Engineer: The target is a cyanovirin-N domain-containing protein from Penicillium: MPFHKSAMNIRLKDKHILTAYCRRPTGDALYSELDLNRFIGAKKGKLTWSCENFSDCATDVTLRMDGPNHEPLLQARLDDGEGNICSDELNLSSCIKNEDGHLRYMQCF

The starting nanobody, with both chains numbered sequentially, is: QVQLVESGGALVQPGGSLRLSCAASGFSISVGSWRWYRQAPGKEREWVAGMLVRINSTSYEDSVKGRFTISRDDARNTVYLQMNSLKPEDTAVYYCNVLKGNQYWGQGTQVTVSS

The predicted pose of the binder on its target:
Amino acid sequence: MPFHKSAMNIRLKDKHILTAYCRRPTGDALYSELDLNRFIGAKKGKLTWSCENFSDCATDVTLRMDGPNHEPLLQARLDDGEGNICSDELNLSSCIKNEDGHLRYMQCF
Amino acid sequence: QVQLVESGGALVQPGGSLRLSCAASGFSISVGSWRWYRQAPGKEREWVAGMLVRINSTSYEDSVKGRFTISRDDARNTVYLQMNSLKPEDTAVYYCNVLKGNQYWGQGTQVTVSS
């Protein structure tokens, strides 16, 4: 179910584009890109699903997978709109799936 | 290469007005979070005003609210800070700043409010 369990070379391009080679049920893998700015934004200094253009408020954007479950964590420092910069992170596998070799945003509600 | 160049800083009397400009090159002002900061001698840099361009949202530090206005001119790729009813407490170097995946600063422009 989580895309990272069936994907390889999971990377972040240009600070907002998720890229990976995603395994199909047939056993081969397809290269796929998904622009996170289409469905991740920032509200009050927090990364927020069902929003957009998070990179417009962000600096120090990184993708990390070094946790115990190897989950793909998007990390950033975000402008809260009141002069503060707040750190936050978001597990990309909570709302992104590998659908037959393609990264897809799944509405998380 | 992104560059931000502030201009418009001057010596003015209390109650006067100034408009600061932040000319951007290598970066479009139609996106990102654009901010003005100021730093008085011996003090830490403090946030003054901000604009999240894509949603046209503006915000201001309490002491400047109603007196200062952040705006932009997309054709000139320039962000402005209109400063009215200036007080001696507004004396500082003013800096332009932008976030979009990275953070960039200008070199600053001096504003002095004195009789």

Analyst: Every structure and outcome here comes from a prediction model, and real binding may differ.

Engineer: The first step is S33→Y in the binder's CDR1. The serine hydrogen-bonds to target D79 and shares a backbone hydrogen bond with target D56. What happens?

Analyst: The variant is predicted to bind much worse, and the model cannot place it reliably. The aromatic ring probably needs more room than the serine's site offers. The starting design remains the incumbent.

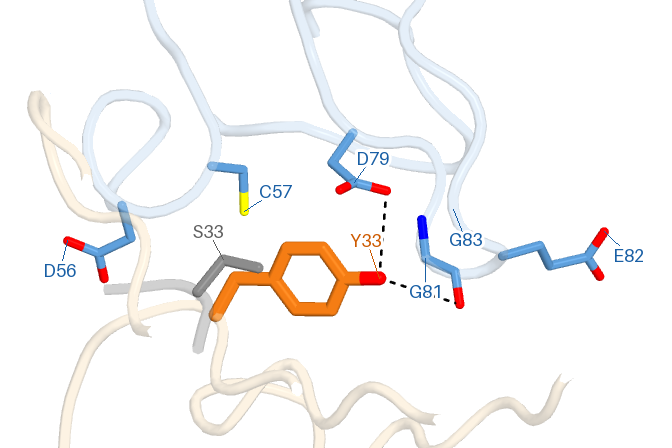
S33→Y near target D56, C57 and D79, with the old side chain gray, the new one orange and the target's residues blue. Throughout, dashed lines are the polar contacts of just the one model drawn; some don't hold up in repeat predictions, and the text doesn't count them.

Engineer: How about N102→L in CDR3? The asparagine only grazes target K15, A58 and T59.

Analyst: That is predicted to diminish binding sharply, leaving no dependable pose. Such faint contacts don't explain the loss, though a hydrophobic side chain may suit this part of the loop poorly. N102 stays.

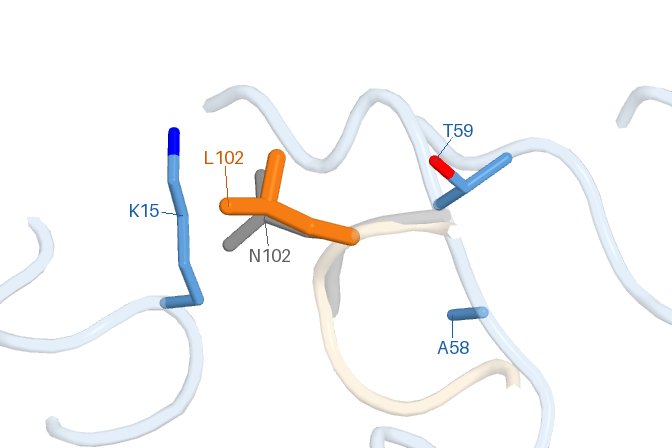
N102→L beside target K15, A58 and T59.

Engineer: Next door in CDR3, Q103 brushes against target T59. What does Q103→H do?

Analyst: It is predicted to bind far worse, with no well-defined complex, so the glutamine stays. The cause is unclear, but a residue with little direct contact is evidently not always free to change.

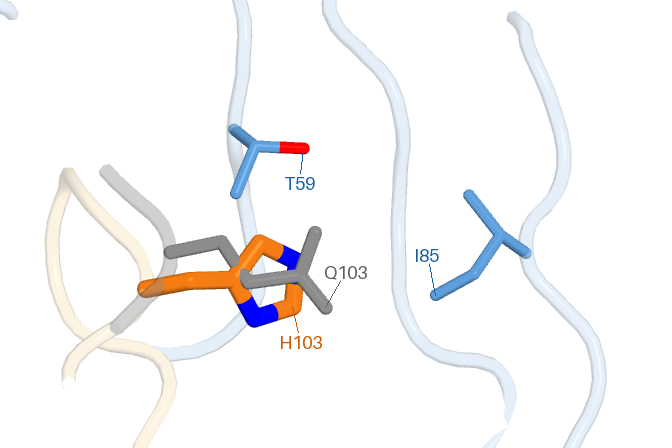
Q103→H with target T59 and I85.

Engineer: Binder L99, also in CDR3, packs against target C57, T59 and D79. What about L99→I?

Analyst: This mutation is predicted to boost binding, and the variant becomes the incumbent. Isoleucine still rests on C57 and T59 but trades D79 for A58. It branches closer to the backbone than leucine, which may fit its hydrophobic bulk better against the end of the target's short helix and the following loop.

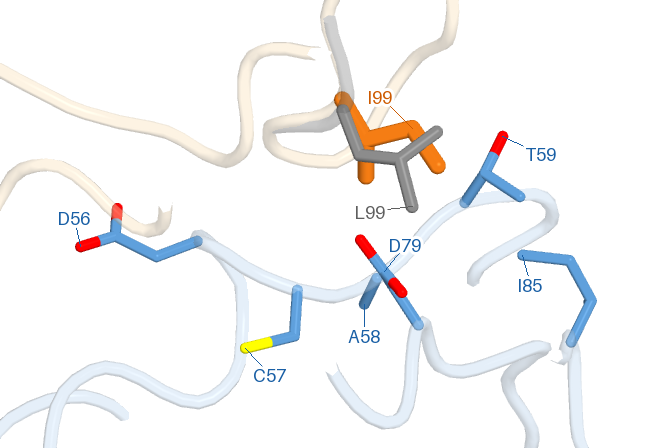
L99→I among target C57, A58, T59 and D79.

Engineer: With I99 in place, the next step is N56→G in the binder's CDR2. This asparagine has no lasting contact with the target.

Analyst: Predicted binding is about the same, and the incumbent stands. Glycine makes no stable contact either. Binder L52 loses its packing against target D56 and C57 at no evident cost, which suggests that packing is not decisive.

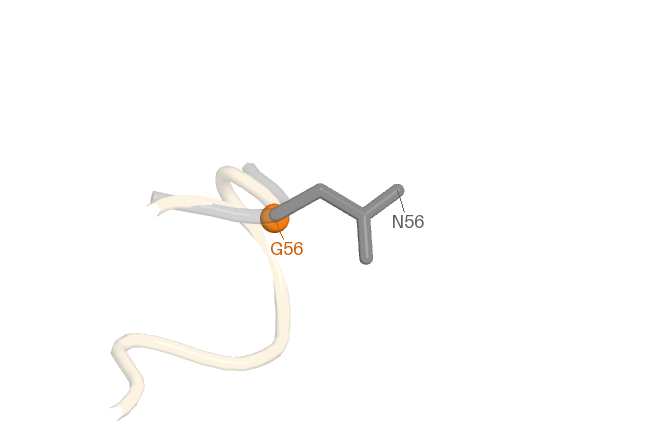
Binder N56→G, with no target residue close enough to be drawn.

Engineer: In CDR1, G32 makes only glancing contact with target D56. How does G32→K fare?

Analyst: It is predicted to bind much worse, and no reliable pose emerges. Lysine could in principle pair with the aspartate, but there may be no space for it, or the loop may need a backbone shape that glycine adopts most easily. G32 is kept.

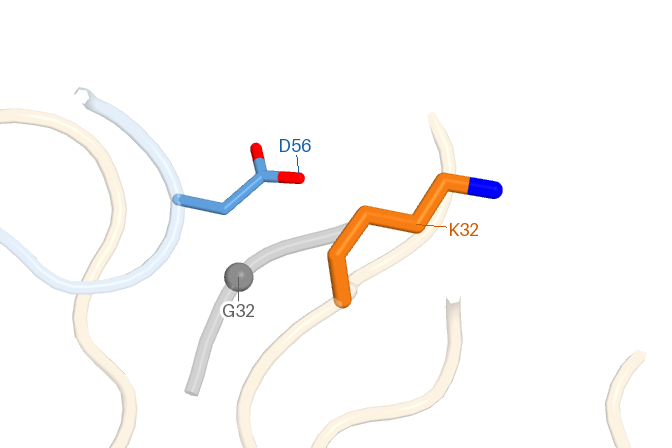
G32→K next to target D56.

Engineer: Back to binder N102, with its light touch on target K15, A58 and T59. What about N102→G?

Analyst: Binding is predicted to be essentially unchanged, so the incumbent holds. The glycine forms a backbone hydrogen bond with A58, without a net gain. The asparagine side chain thus seems dispensable, and the earlier loss probably came from what leucine introduced.

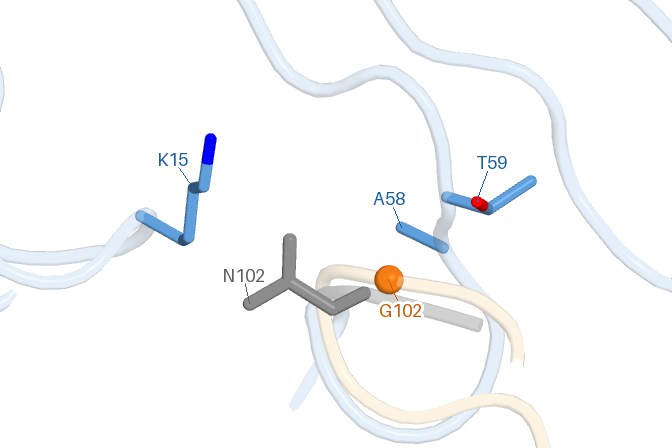
N102→G beside target K15, A58 and T59.

Engineer: Binder G101 in CDR3 makes backbone hydrogen bonds with target S55 and A58. What comes of G101→L?

Analyst: The variant is predicted to bind better and takes over as incumbent, carrying L99→I + G101→L. Both backbone bonds survive, and the leucine packs against target K15, S55 and V61. It likely fills a hollow that glycine left empty, meeting the valine and the hydrocarbon part of the lysine. In this design, binder G32 also has a backbone hydrogen bond to target D56.

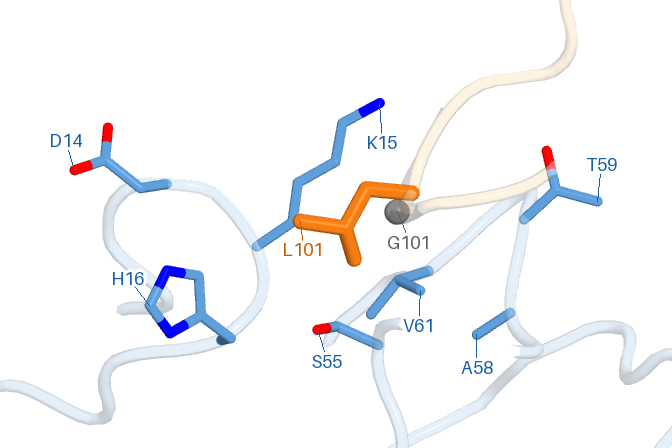
G101→L among target K15, S55, A58 and V61.

Engineer: Then comes L101→K, replacing the leucine that lies against target K15, S55 and V61.

Analyst: That is predicted to diminish binding greatly, and leucine stays. The lysine forms a salt bridge with target D14 and keeps both backbone bonds and the packing on K15 and S55. However, the V61 contact goes, as does binder G32's bond to target D56. A salt bridge apparently cannot make up for those losses.

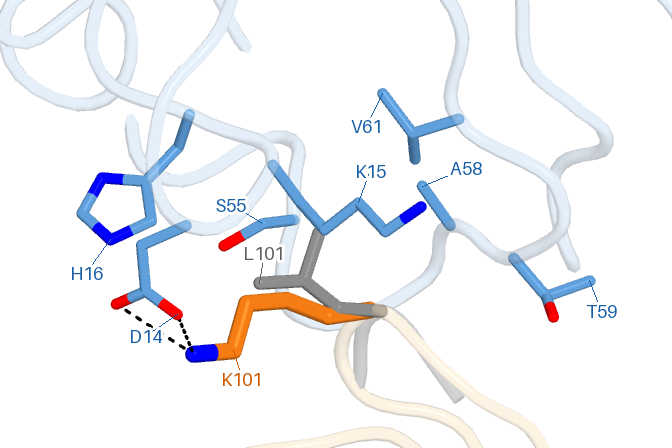
L101→K with target D14, K15, S55 and V61.

Engineer: What about G32→A, given the glycine's backbone hydrogen bond to target D56?

Analyst: It is predicted to bind far worse than the incumbent and is dropped. The bond disappears, and alanine merely skims D56. Even one methyl group seems enough to disturb how CDR1 meets the target's helix.

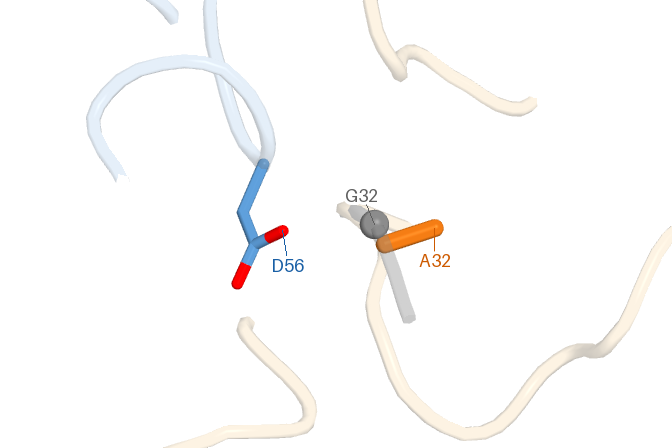
G32→A next to target D56.

Engineer: Next is L101→E, an acid in place of the binder leucine that contacts target K15, S55 and V61.

Analyst: Predicted binding falls steeply, so the incumbent is unchanged. Glutamate keeps the backbone bonds and the K15 and S55 packing, and adds a hydrogen bond to S55. Like lysine, though, it loses V61, and binder G32's bond to target D56 breaks. Both charges fare badly, which points to a site that prefers a nonpolar group.

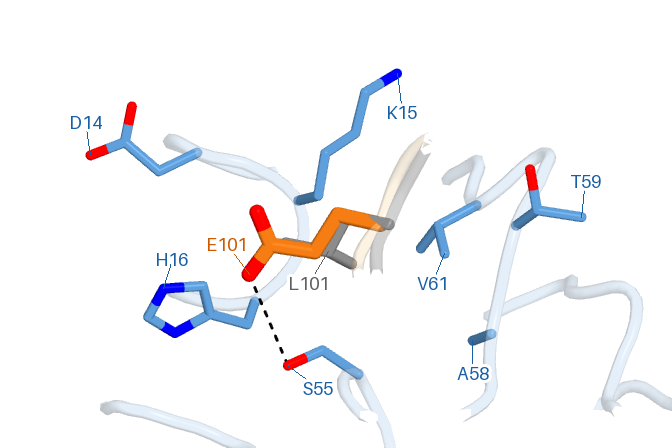
L101→E with target K15, S55, A58 and V61.

Engineer: And G32→S, a small polar residue where the glycine's backbone bonds to target D56?

Analyst: This is predicted to bind much worse and is not kept. Serine loses the bond and hardly reaches D56. Elsewhere, binder R35 gains packing on target I85, and binder L52 on target G81. That may reflect a shifted fit, and it does not offset the loss.

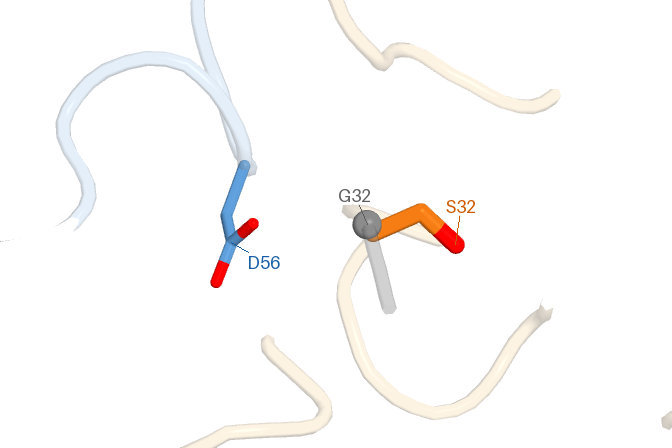
G32→S next to target D56.

Engineer: Binder S59 in CDR2 hydrogen-bonds to the backbone of target G81. What does S59→D do?

Analyst: The mutation is predicted to diminish binding, so serine remains. The hydrogen bond is gone, and the aspartate sits close to target E82. Repulsion between the two acids probably adds to the cost of losing the hydroxyl.

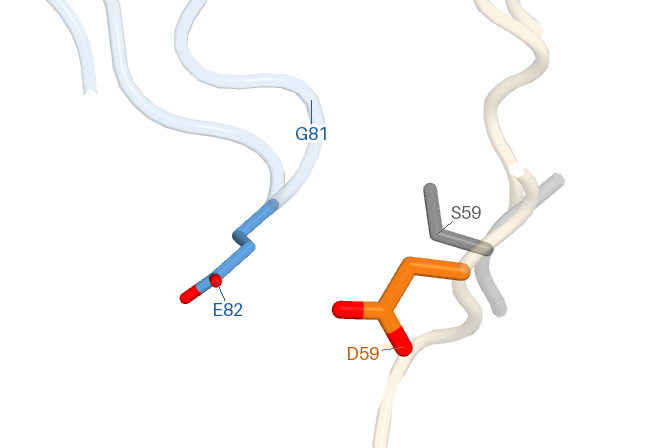
Binder S59→D beside target G81 and E82.

Engineer: Now G32→E, again replacing the binder glycine bonded to target D56.

Analyst: It is predicted to bind far worse, with no trustworthy pose, and the incumbent stands. An acid near D56 could be repelled, but positive and neutral replacements also do badly. The likelier shared cause is that this position has little tolerance for a side chain.

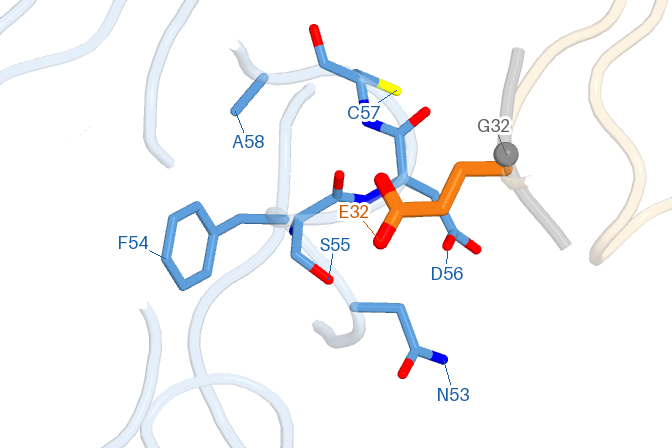
G32→E laid onto the incumbent's pose, near target N53, S55, D56 and C57.

Engineer: How does L101→W compare with the leucine and its packing on target K15, S55 and V61?

Analyst: Tryptophan is predicted to diminish binding heavily, so it is set aside. It touches all three and reaches target H16 too, but of the two backbone bonds only the one to A58 remains. The large ring probably pushes the binder's loop away from S55, so broader contact comes with a poorer fit.

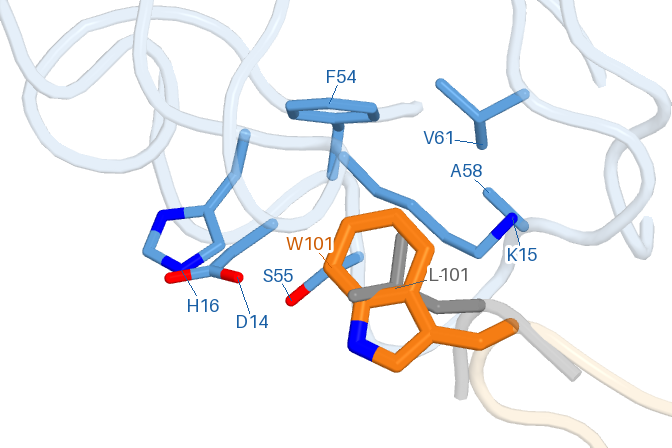
L101→W among target K15, H16, S55, A58 and V61.

Engineer: In CDR2, binder L52 lies against target D56 and C57. What about L52→I?

Analyst: It is predicted to bind about as well as the incumbent, which stays. Isoleucine keeps the contact with C57 and gives up D56. This fits the earlier hint that the exact packing here matters little.

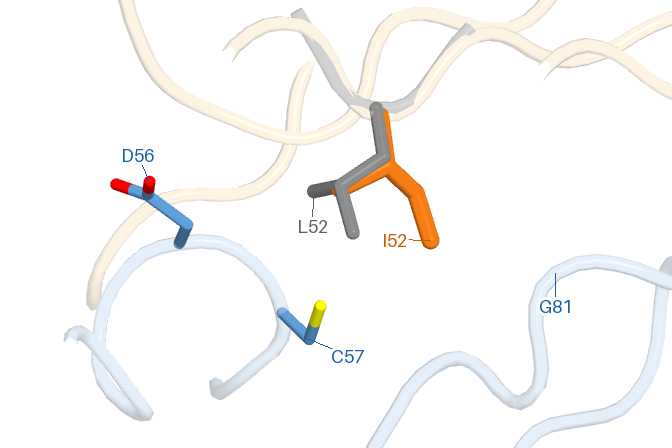
L52→I with target D56, C57 and G81.

Engineer: Next is S33→Q, at the binder serine that bonds to target D79 and the backbone of target D56.

Analyst: The variant is predicted to bind worse and is not carried forward. The backbone bond holds, and binder I99 packs more consistently on target T59, but glutamine leans on D79 without hydrogen-bonding to it. Together with the tyrosine result, this suggests that serine's short reach puts its hydroxyl where the aspartate can use it.

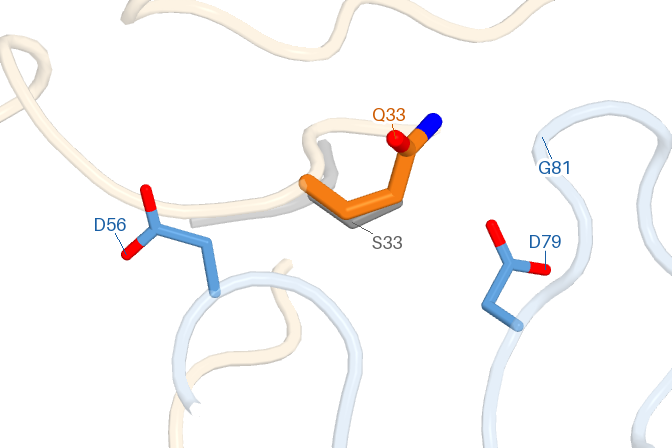
S33→Q with target D56, D79 and G81.

Engineer: What about L101→M, swapping the leucine on target K15, S55 and V61 for another hydrophobic residue?

Analyst: Methionine is predicted to diminish binding, though less than the charged residues or tryptophan, and leucine stays. It retains the packing and both backbone bonds and also touches target H16, so the contacts alone don't explain the drop. Its flexible, unbranched chain may fill the hollow less snugly.

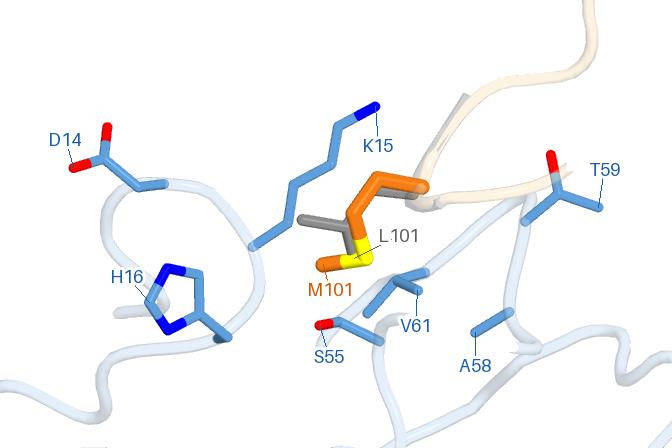
L101→M among target K15, H16, S55, A58 and V61.

Engineer: Which design comes out best overall?

Analyst: The one with L99→I + G101→L, which has a confidently modelled interface and is predicted to bind far better than the start: QVQLVESGGALVQPGGSLRLSCAASGFSISVGSWRWYRQAPGKEREWVAGMLVRINSTSYEDSVKGRFTISRDDARNTVYLQMNSLKPEDTAVYYCNVIKLNQYWGQGTQVTVSS

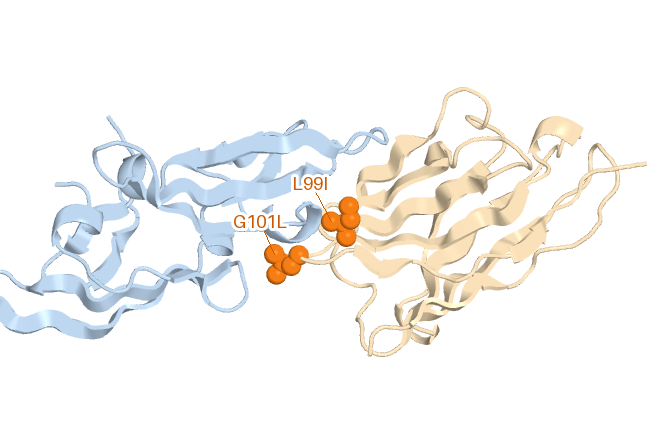
The whole final complex, with the target pale blue, the binder pale orange and the side chains that differ from the start as orange spheres.

Engineer: So what does this target want from a binder?

Analyst: The predictions favor a close fit around the target's short helix, S55 to C57, and the A58 just beyond it. In the binder's CDR3, that means medium-sized, branched hydrophobic residues: isoleucine at 99 against target C57 and A58, and leucine at 101 against target K15, S55 and V61, with its backbone bonded to S55 and A58. In CDR1, they favor glycine at 32 and serine at 33, both bonded through the backbone to target D56, with the serine also bonded to target D79. Binder S59 supplies a neutral hydrogen bond to target G81.

Around these, binder R54 and K100 form salt bridges with target D56, binder R35 forms one with target D79, and framework W47 packs on target E82 and G83. Positive charge and an aromatic surface look well suited there, although no step tests those positions. Binder L52→I, N56→G and N102→G make little predicted difference.

The predictions argue against side chains at binder position 32, larger residues at 33, an acid at 59 near target E82, leucine at 102 and histidine at 103. At 101, they disfavor either charge, a bulky ring and, less strongly, methionine. Extra contacts appear to be worth little when they cost the backbone hydrogen bonds around the target's helix.